The target is a cyclic nucleotide-binding domain-containing protein from Bacteria, and the binder is a minibinder of 67 residues.

Target sequence: MQTVARYLPDHPFLAGLDPAATELLAGCAVAVHRRADEFLFREGAPASHFYLLRHGRVAIESRTPGGAIVLDTVEDGEVTGWSWVVPPYRWTFDGRAITDVTAVALDAACLRAHCQDDPRLGHDLMTRFVRLMNQRLQSARVRLIDMYGGGRHG
Starting binder sequence: MSRETMYEFFRQYEKLRFADRLNPEELDEAQELVRELKELLERGASDEEIRSVLDRLAEVIDRAINR

Structure prediction before any mutation:
């Protein structure tokens, strides 16, 4: 049986993370499997984990009287489950597997403790979050350009 | 960096799943503010400086999402 520590460094979110920090995170980690239509997390439940997707697709959904509305899709190599960071530490949306999903789940209490004990880890996570913010804005810009310019026409 | 400032970073990151709601002007504003955040982190700027930029970013994002 392969341990999470073996493949955790290969996840894109952790690219460039110092090996000692990766080992600390591996101590918080478990492997997770979900079948299509199973939930990784449900709105209102305790936000106990942060998820690094290895394979599959997860829909982030808001429940409405008319059914669930998909707000976002999380793909291979992406991350989800940030509600563990912010009080009251409860999921804001549902996370439903669209396909079979394999992921690494990092225990939220474990992560919070390490970030409190090691300011360098906290700073590194902030830098990664700024990079992810930029990626989301850049993706939205690309979609806007494609809408107006036709993308690859010409 | 304070715990509250970290929370604000994560709040804004979560809201950016709705980045498609930003119009071109708002997208330009948000990207400039994120660039400022990157620079502030790189030079070890104060918590106050970082929070000031995060508040401006939050204002842009909230305006777009709540429209």

The target's site mixes greasy and charged ground. Its helices supply V85, M126, F129, V130, L132, M133, L137 and A140, with R136, R141 and R143 adding positive charge among them. Nearby loops bring W82, V86, P87, T92 and F93, and strands contribute I60, L71 and the acidic D72. The starting binder met this surface with two helices. On the first, M6, F9, F10, Y13, L16 and F18 lay against greasy target residues, while D20 formed a salt bridge with the target's R143. On the second, L27, A30 and V34 touched the region around L137, and D28 paired with R141. Both the structures and the binding effects described here were computed, so however plausible they look, they remain predictions and not measurements.

The first candidate carried two changes to the starting design, L16R/D20E, both on helix 1. L16 had rested against the target's M133, R136 and L137, and D20 held its salt bridge with R143. By the model, this candidate was much less likely to bind, so the starting design remained the best design so far. E20 kept the salt bridge, but R16 lost L137 and sat close to R136, and the binder's Y13 lost its contacts with R136. Two positive charges near each other probably hurt, though the pair was never separated.

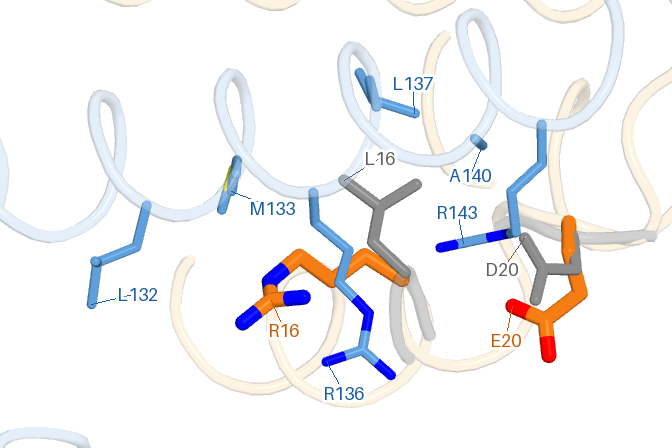
Close-up of L16R/D20E, with the old side chains in gray, the new ones in orange and the target's L132, M133, R136, L137, A140 and R143 in blue. Here and below, any dashes link polar atoms that lie close in one sampled model; the description keeps to bonds found in a majority of the models.

The next candidate, M6I, altered a residue near the start of helix 1, where M6 lay against the target's M126. The model saw it as about as likely to bind as the best design so far, which stayed in place. I6 was left with only a marginal touch on V85, while the binder's Y13 picked up F129. A shorter side chain plausibly reached less of the target, yet the prediction hardly registered the loss.

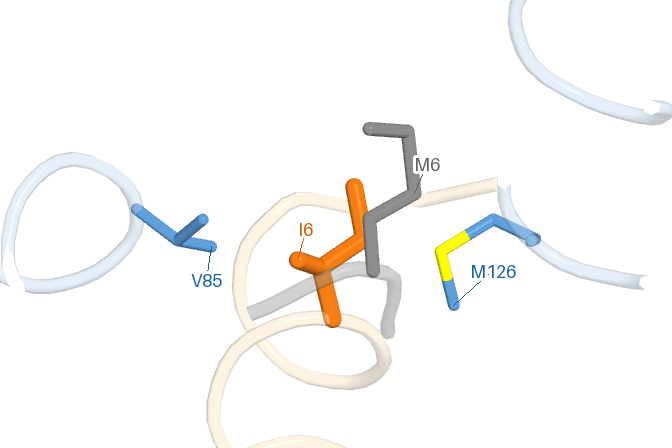
Close-up of M6I, with the target's V85 and M126 drawn.

A19V came next, on the helix 1 face near the target's R136, L137 and A140, which the small A19 only grazed. Predicted binding was essentially unchanged, and the change was not kept. V19 did make fuller contact with all three residues. Elsewhere, however, M6 lost M126, L16 lost L137, and Y13 lost the hydrogen bond from its backbone to R136. The extra bulk may have gained in one place what it cost in others.

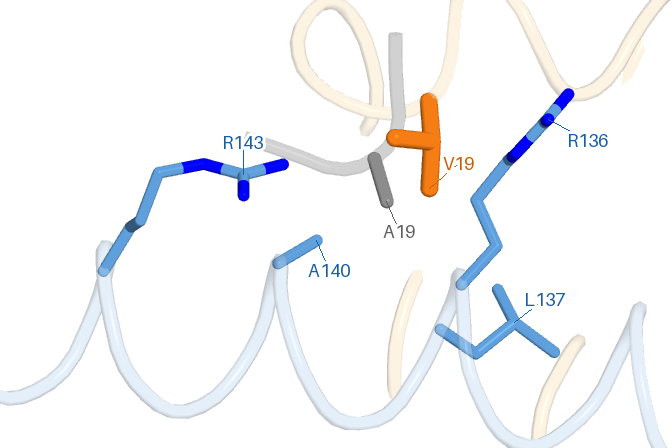
Close-up of A19V, with the target's R136, L137, A140 and R143 drawn.

In E14K, a negative side chain became a positive one. E14 sat on helix 1 against the target's W82. By the model, the candidate was neither more nor less likely to bind to any meaningful degree, and the starting design stayed the best so far. K14 gave up W82 and hydrogen-bonded to T92 instead, while Y13 gained F129. Since T92 is polar but uncharged, it could plausibly accommodate a side chain of either charge.

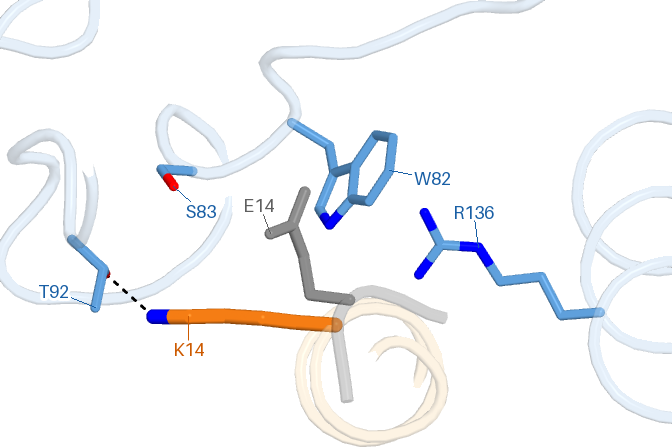
Close-up of E14K, with the target's W82, S83, T92 and R136 drawn.

L27I swapped one greasy side chain for another of the same size but different branching. L27, on helix 2, touched the target's L137, A140 and R141. The prediction came out level with the best design so far, which was retained. I27 kept A140 and R141 and traded L137 for L144. Small shifts followed elsewhere: E14 and Q31 gained hydrogen bonds to W82 and N134, while R17 lost I60 and V34 lost L137. Similar size and greasiness probably explain why so little changed overall.

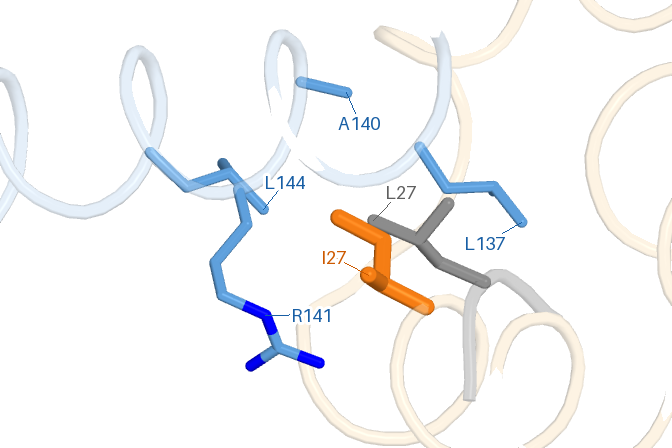
Close-up of L27I, with the target's L137, A140, R141 and L144 drawn.

The following candidate joined two changes on helix 1, F10M/Y13L. F10 had lain against the target's V85, M126 and F129. Y13 had touched W82, L132, M133 and R136, and its backbone hydrogen-bonded to R136. This candidate was more likely to bind, by the model, and became the best design so far, with both changes carried forward. M10 kept its old contacts and added W82 and V86. L13 lost R136 but gained F129, and E14 now reached both W82 and T92. Flexible, wholly greasy side chains may suit this patch better than the aromatic ones did, but the two changes were not tested apart.

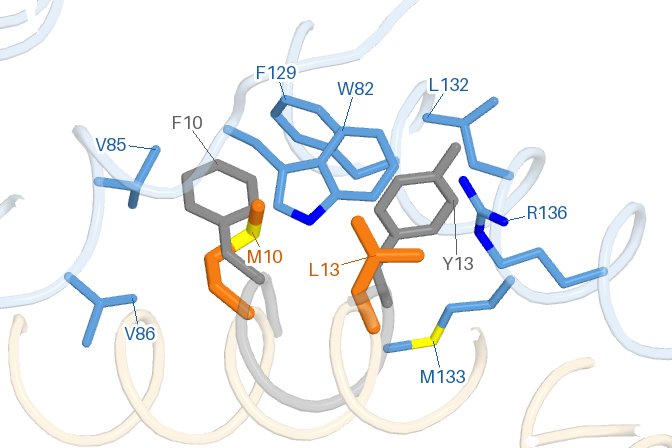
Close-up of F10M/Y13L, with the target's W82, V85, V86, F129, L132, M133 and R136 drawn.

On this new base, A30P altered the middle of the contact surface of helix 2, where A30 rested on the target's L137. The model rated the candidate less likely to bind, and it was set aside. P30 still touched L137, and P24 and L27 even gained Y148 and L144, while E14, R17 and L41 each lost a contact. The local contacts therefore do not account for the drop. Proline is known to fit poorly within helices, which is one possible reason.

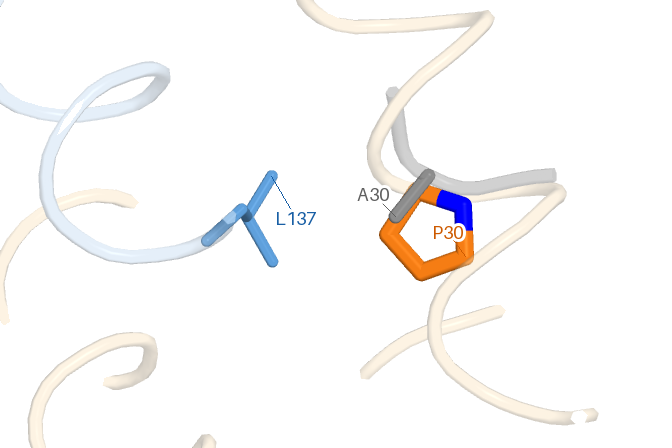
Close-up of A30P, with the target's L137 drawn.

Q31E replaced a neutral side chain on helix 2 with a negative one of nearly the same size. Q31 had lain on the target's L137 and hydrogen-bonded to Q138 and R141. Predicted binding barely moved, so the best design so far kept Q31. E31 stayed on L137 and formed a salt bridge with R141, while E14 lost T92 and R17 lost its packing on R136. The opposite charges should attract, but any benefit did not show in the overall prediction.

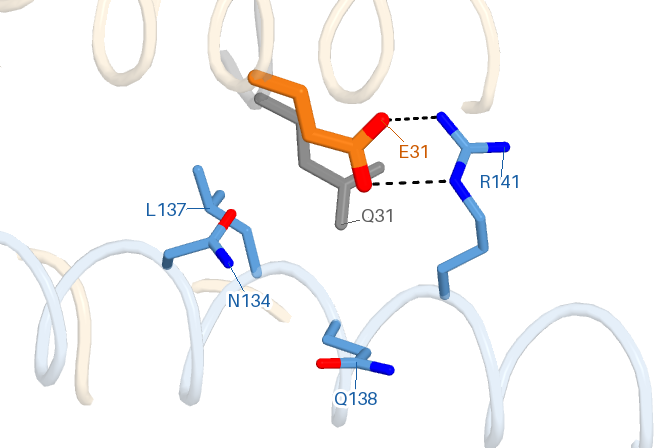
Close-up of Q31E, with the target's N134, L137, Q138 and R141 drawn.

R17H changed a crowded spot on helix 1. R17 touched the target's I60, W82, F93 and R136, formed a salt bridge with D72 and a hydrogen bond to T80, and sat close to the like charge of R136. The candidate was more likely to bind, by the model, and H17 was carried forward in the new best design so far. H17 kept I60, W82 and F93 and still hydrogen-bonded to D72, but no longer crowded R136. Relief from that clash of positive charges is a likely reason.

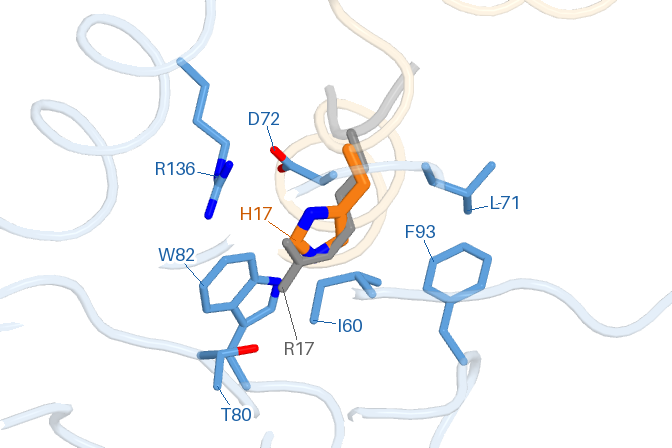
Close-up of R17H, with the target's I60, L71, D72, T80, W82, F93 and R136 drawn.

Another pair, Q31F/V34K, fell on helix 2. Q31 now hydrogen-bonded to the target's N134, Q138 and R141 and lay on L137, while V34 rested on M133 and N134. By the model this candidate was much less likely to bind, and the best design so far stood. The computed structure placed the binder too uncertainly for any new contacts to be read. Trading a polar side chain for a greasy one, and a greasy one for a charged one, plausibly mismatched both spots, but neither change can be blamed alone.

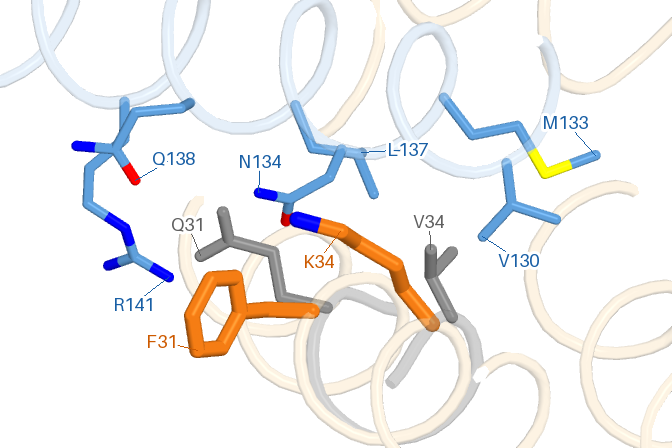
Close-up of Q31F/V34K, with the variant laid onto the earlier design's pose and the target's V130, M133, N134, L137, Q138 and R141 drawn.

H17Y returned to position 17, where H17 touched the target's I60, W82 and F93 and both touched and hydrogen-bonded to D72. The prediction was less favorable, and H17 stayed. Y17 kept a hydrogen bond to D72 and added one to R143, but it now lay on R136 and A140, having left I60, W82 and F93. The whole binder shifted, and Y7 exchanged V86 and P87 for M126 and F129. The larger tyrosine may simply not have fitted the space that histidine filled.

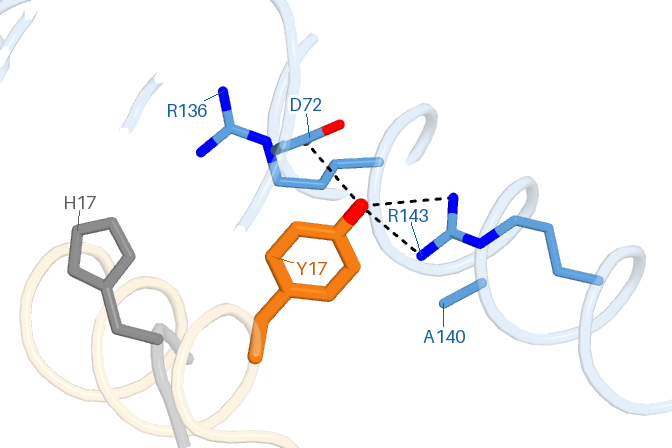
Close-up of H17Y, with the old binder laid onto the new pose and the target's D72, R136, A140 and R143 drawn.

Q31E was then tried again, this time on the design carrying H17. Q31 hydrogen-bonded to the target's N134, Q138 and R141 and rested on L137. Here the candidate was more likely to bind, by the model, so E31 joined the best design so far. E31 kept L137 and exchanged the hydrogen bonds for a salt bridge with R141. That attraction of opposite charges is a reasonable explanation, yet the same bridge had formed in the earlier trial without benefit, and the contacts do not show why the setting mattered.

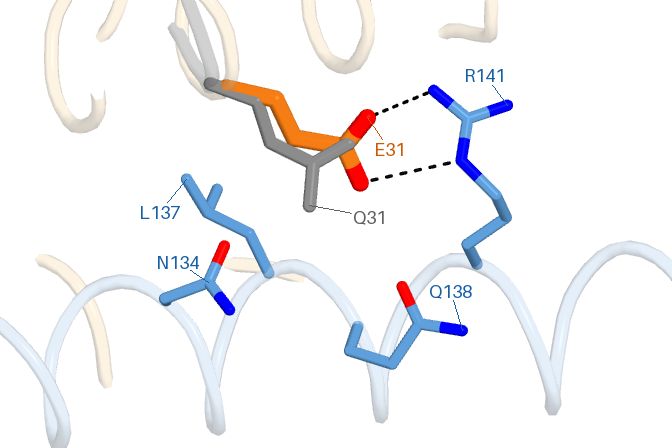
Close-up of Q31E on the later design, with the target's N134, L137, Q138 and R141 drawn.

L27I was also repeated on the updated design, with L27 still touching the target's L137, A140 and R141. Once more the predicted binding was about the same, and L27 was kept. I27 held A140 and R141 but lost L137. As before, a greasy side chain of equal size seemed to be tolerated.

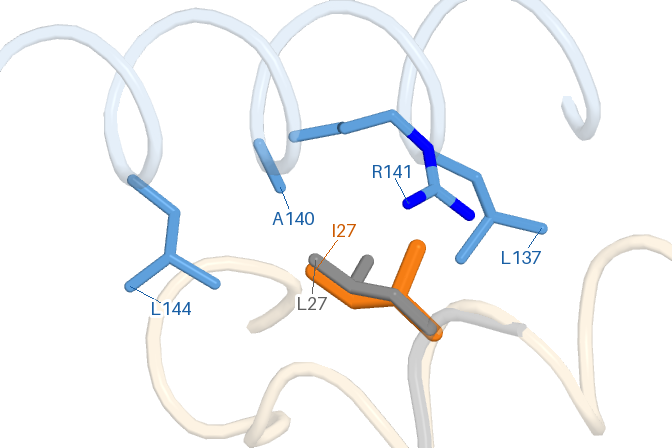
Close-up of L27I on the later design, with the target's L137, A140, R141 and L144 drawn.

E14H addressed a residue that had grown busier since the start: E14 now hydrogen-bonded to the target's W82 and S83 and lay against T92 and F93. The candidate was much less likely to bind, by the model, and E14 remained. H14 kept a hydrogen bond to W82 and touched S83, but lost T92 and F93. Its shorter reach may have contributed, although the lost contacts seem modest for so large a predicted fall.

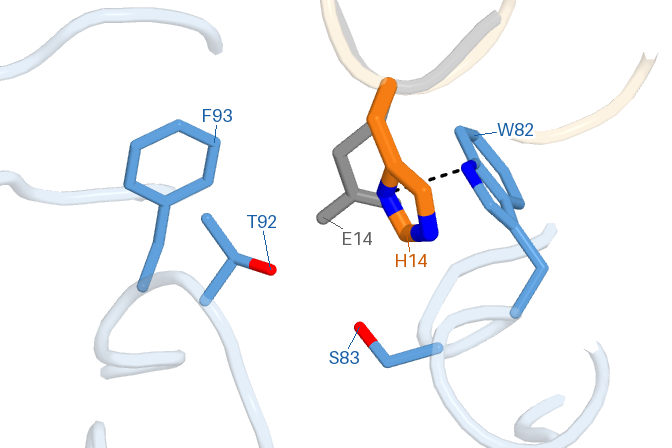
Close-up of E14H, with the target's W82, S83, T92 and F93 drawn.

With H17E, position 17 received a negative charge. H17 touched the target's I60, L71, D72, W82 and F93 and hydrogen-bonded to D72. By the model the change made binding less likely, and H17 was retained. E17 formed a salt bridge with R136 and kept I60, L71 and F93, but it lost W82 and sat near D72. Repulsion between two negative charges probably outweighed the new attraction.

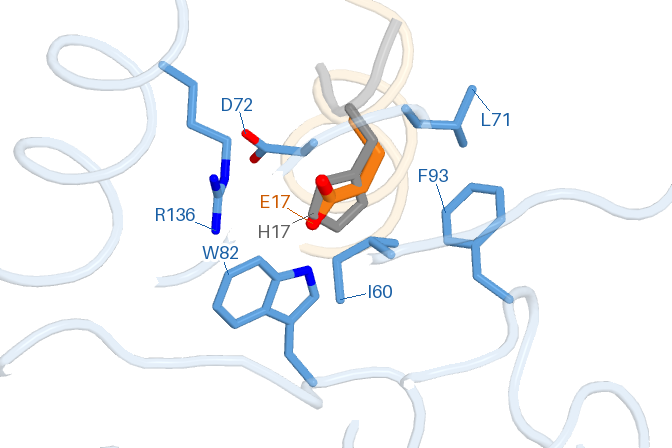
Close-up of H17E, with the target's I60, L71, D72, W82, F93 and R136 drawn.

L27F put an aromatic ring at a position where L27 lay on the target's L137, A140 and R141. This candidate was much less likely to bind, by the model, and was dropped. F27 touched the same three residues, and the only listed loss was P24's contact with L144, so the contacts explain little. The larger side chain may have been too bulky for the space.

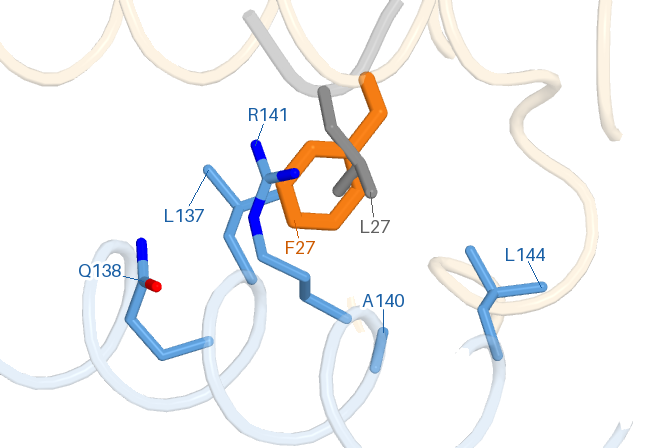
Close-up of L27F, with the target's L137, Q138, A140, R141 and L144 drawn.

M6L/F18K combined two changes at separate places on helix 1. M6 touched the target's V85 and M126, and F18 lay against L71 and F93. Predicted binding became much less likely, and the best design so far was unchanged. L6 moved to C115, M126 and F129, while K18 kept F93 but lost L71. M10 and H17 also lost contacts. Placing a charge on greasy L71 and F93 is a plausible cause, but the pair leaves the shares of blame unsettled.

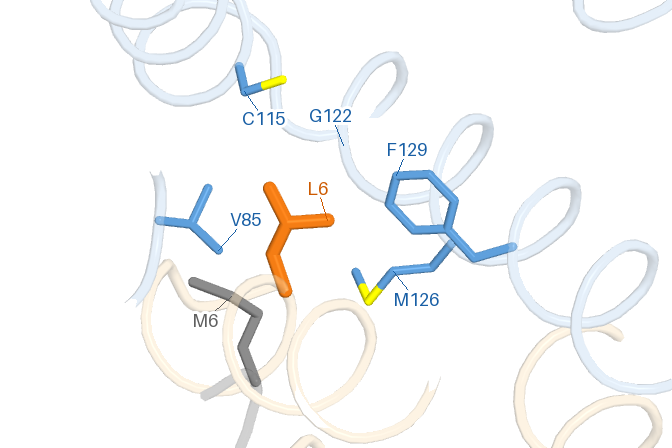
Close-up of M6L, with the target's V85, C115, G122, M126 and F129 drawn.

F18Y tested the same spot with a gentler change, adding a hydroxyl to the ring that rested on the target's L71 and F93. The model found binding about equally likely, and F18 stayed. Y18 touched the same two residues. Keeping the aromatic ring probably preserved most of what F18 offered.

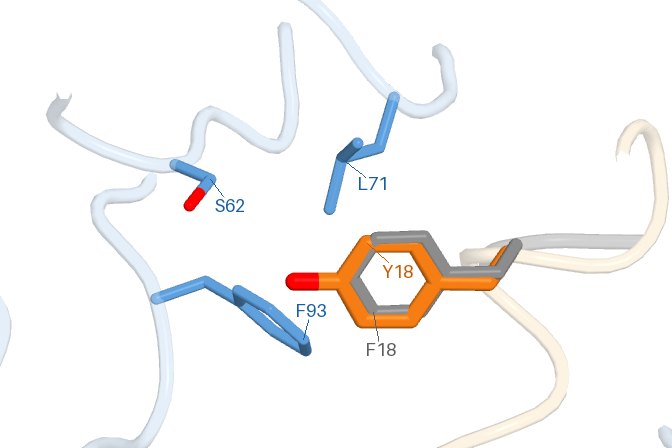
Close-up of F18Y, with the target's S62, L71 and F93 drawn.

F9Y made the equivalent change at position 9, where F9 lay among the target's M126, F129, V130 and M133. This candidate was less likely to bind, by the model, and F9 was kept. Y9 held no steady contact with the target, the binder's pose shifted, and neighbors M1, M6 and Y7 lost contacts. A polar hydroxyl probably sits badly in such a greasy patch.

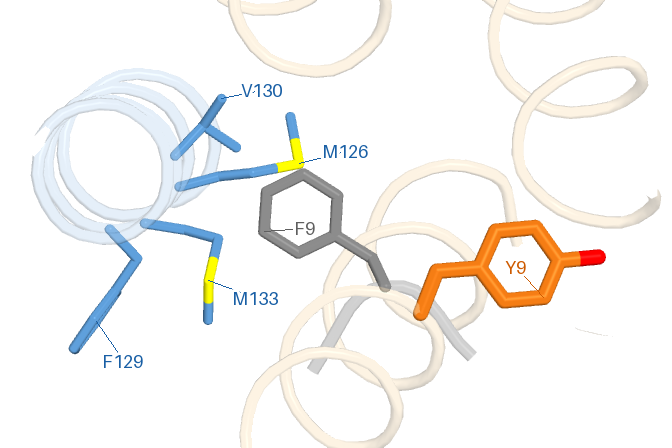
Close-up of F9Y, with the target's M126, F129, V130 and M133 drawn.

The best design overall was therefore the one that had taken up F10M, Y13L, R17H and Q31E. By the model, it was much more likely to bind than the starting design.

Final binder sequence: MSRETMYEFMRQLEKLHFADRLNPEELDEAEELVRELKELLERGASDEEIRSVLDRLAEVIDRAINR

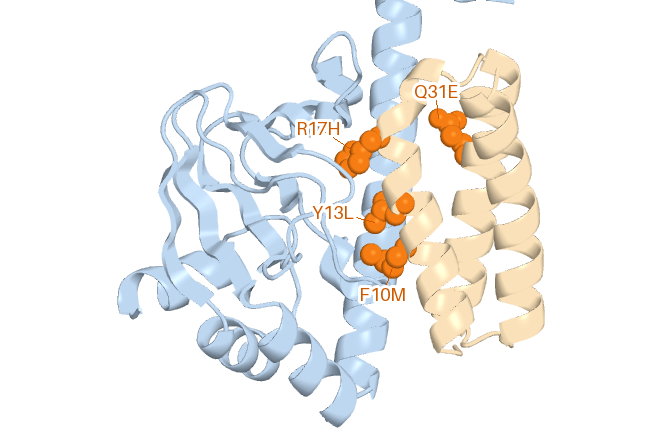
The whole final complex, with the target in pale blue, the binder in pale orange and the side chains that differ from the start as orange spheres.

Taken together, the predictions favored a binder that matched greasy to greasy and charge to opposite charge. On helix 1, F9, M10 and L13 covered the target's W82, V85, M126, F129, V130 and M133. This patch called for greasy side chains, and at position 9 even one added hydroxyl was unfavorable. Position 6 appeared more forgiving, since M6I changed little. F18 needed an aromatic ring against L71 and F93, with or without a hydroxyl. A lysine there looked risky, though it was tried only alongside M6L.

Position 17 favored a side chain of moderate size that could meet D72 while resting on I60, W82 and F93. Histidine did this best of the four residues tried. Arginine crowded R136, glutamate faced D72, and tyrosine left the pocket. Position 14 favored E14 over histidine in the later design, while lysine had been tolerated in the starting one.

On helix 2, L27 could become isoleucine but not phenylalanine without a predicted cost. Position 31 suited a glutamate facing R141, although its benefit appeared only in the later design. Proline at position 30 was best avoided. D20 and D28, paired with R143 and R141, fit the same charge pattern, but neither was tested alone. For the same reason, the warning against new positive charge near R136, or in place of V34, remains a cautious one: L16R and V34K were each tried only with a second change.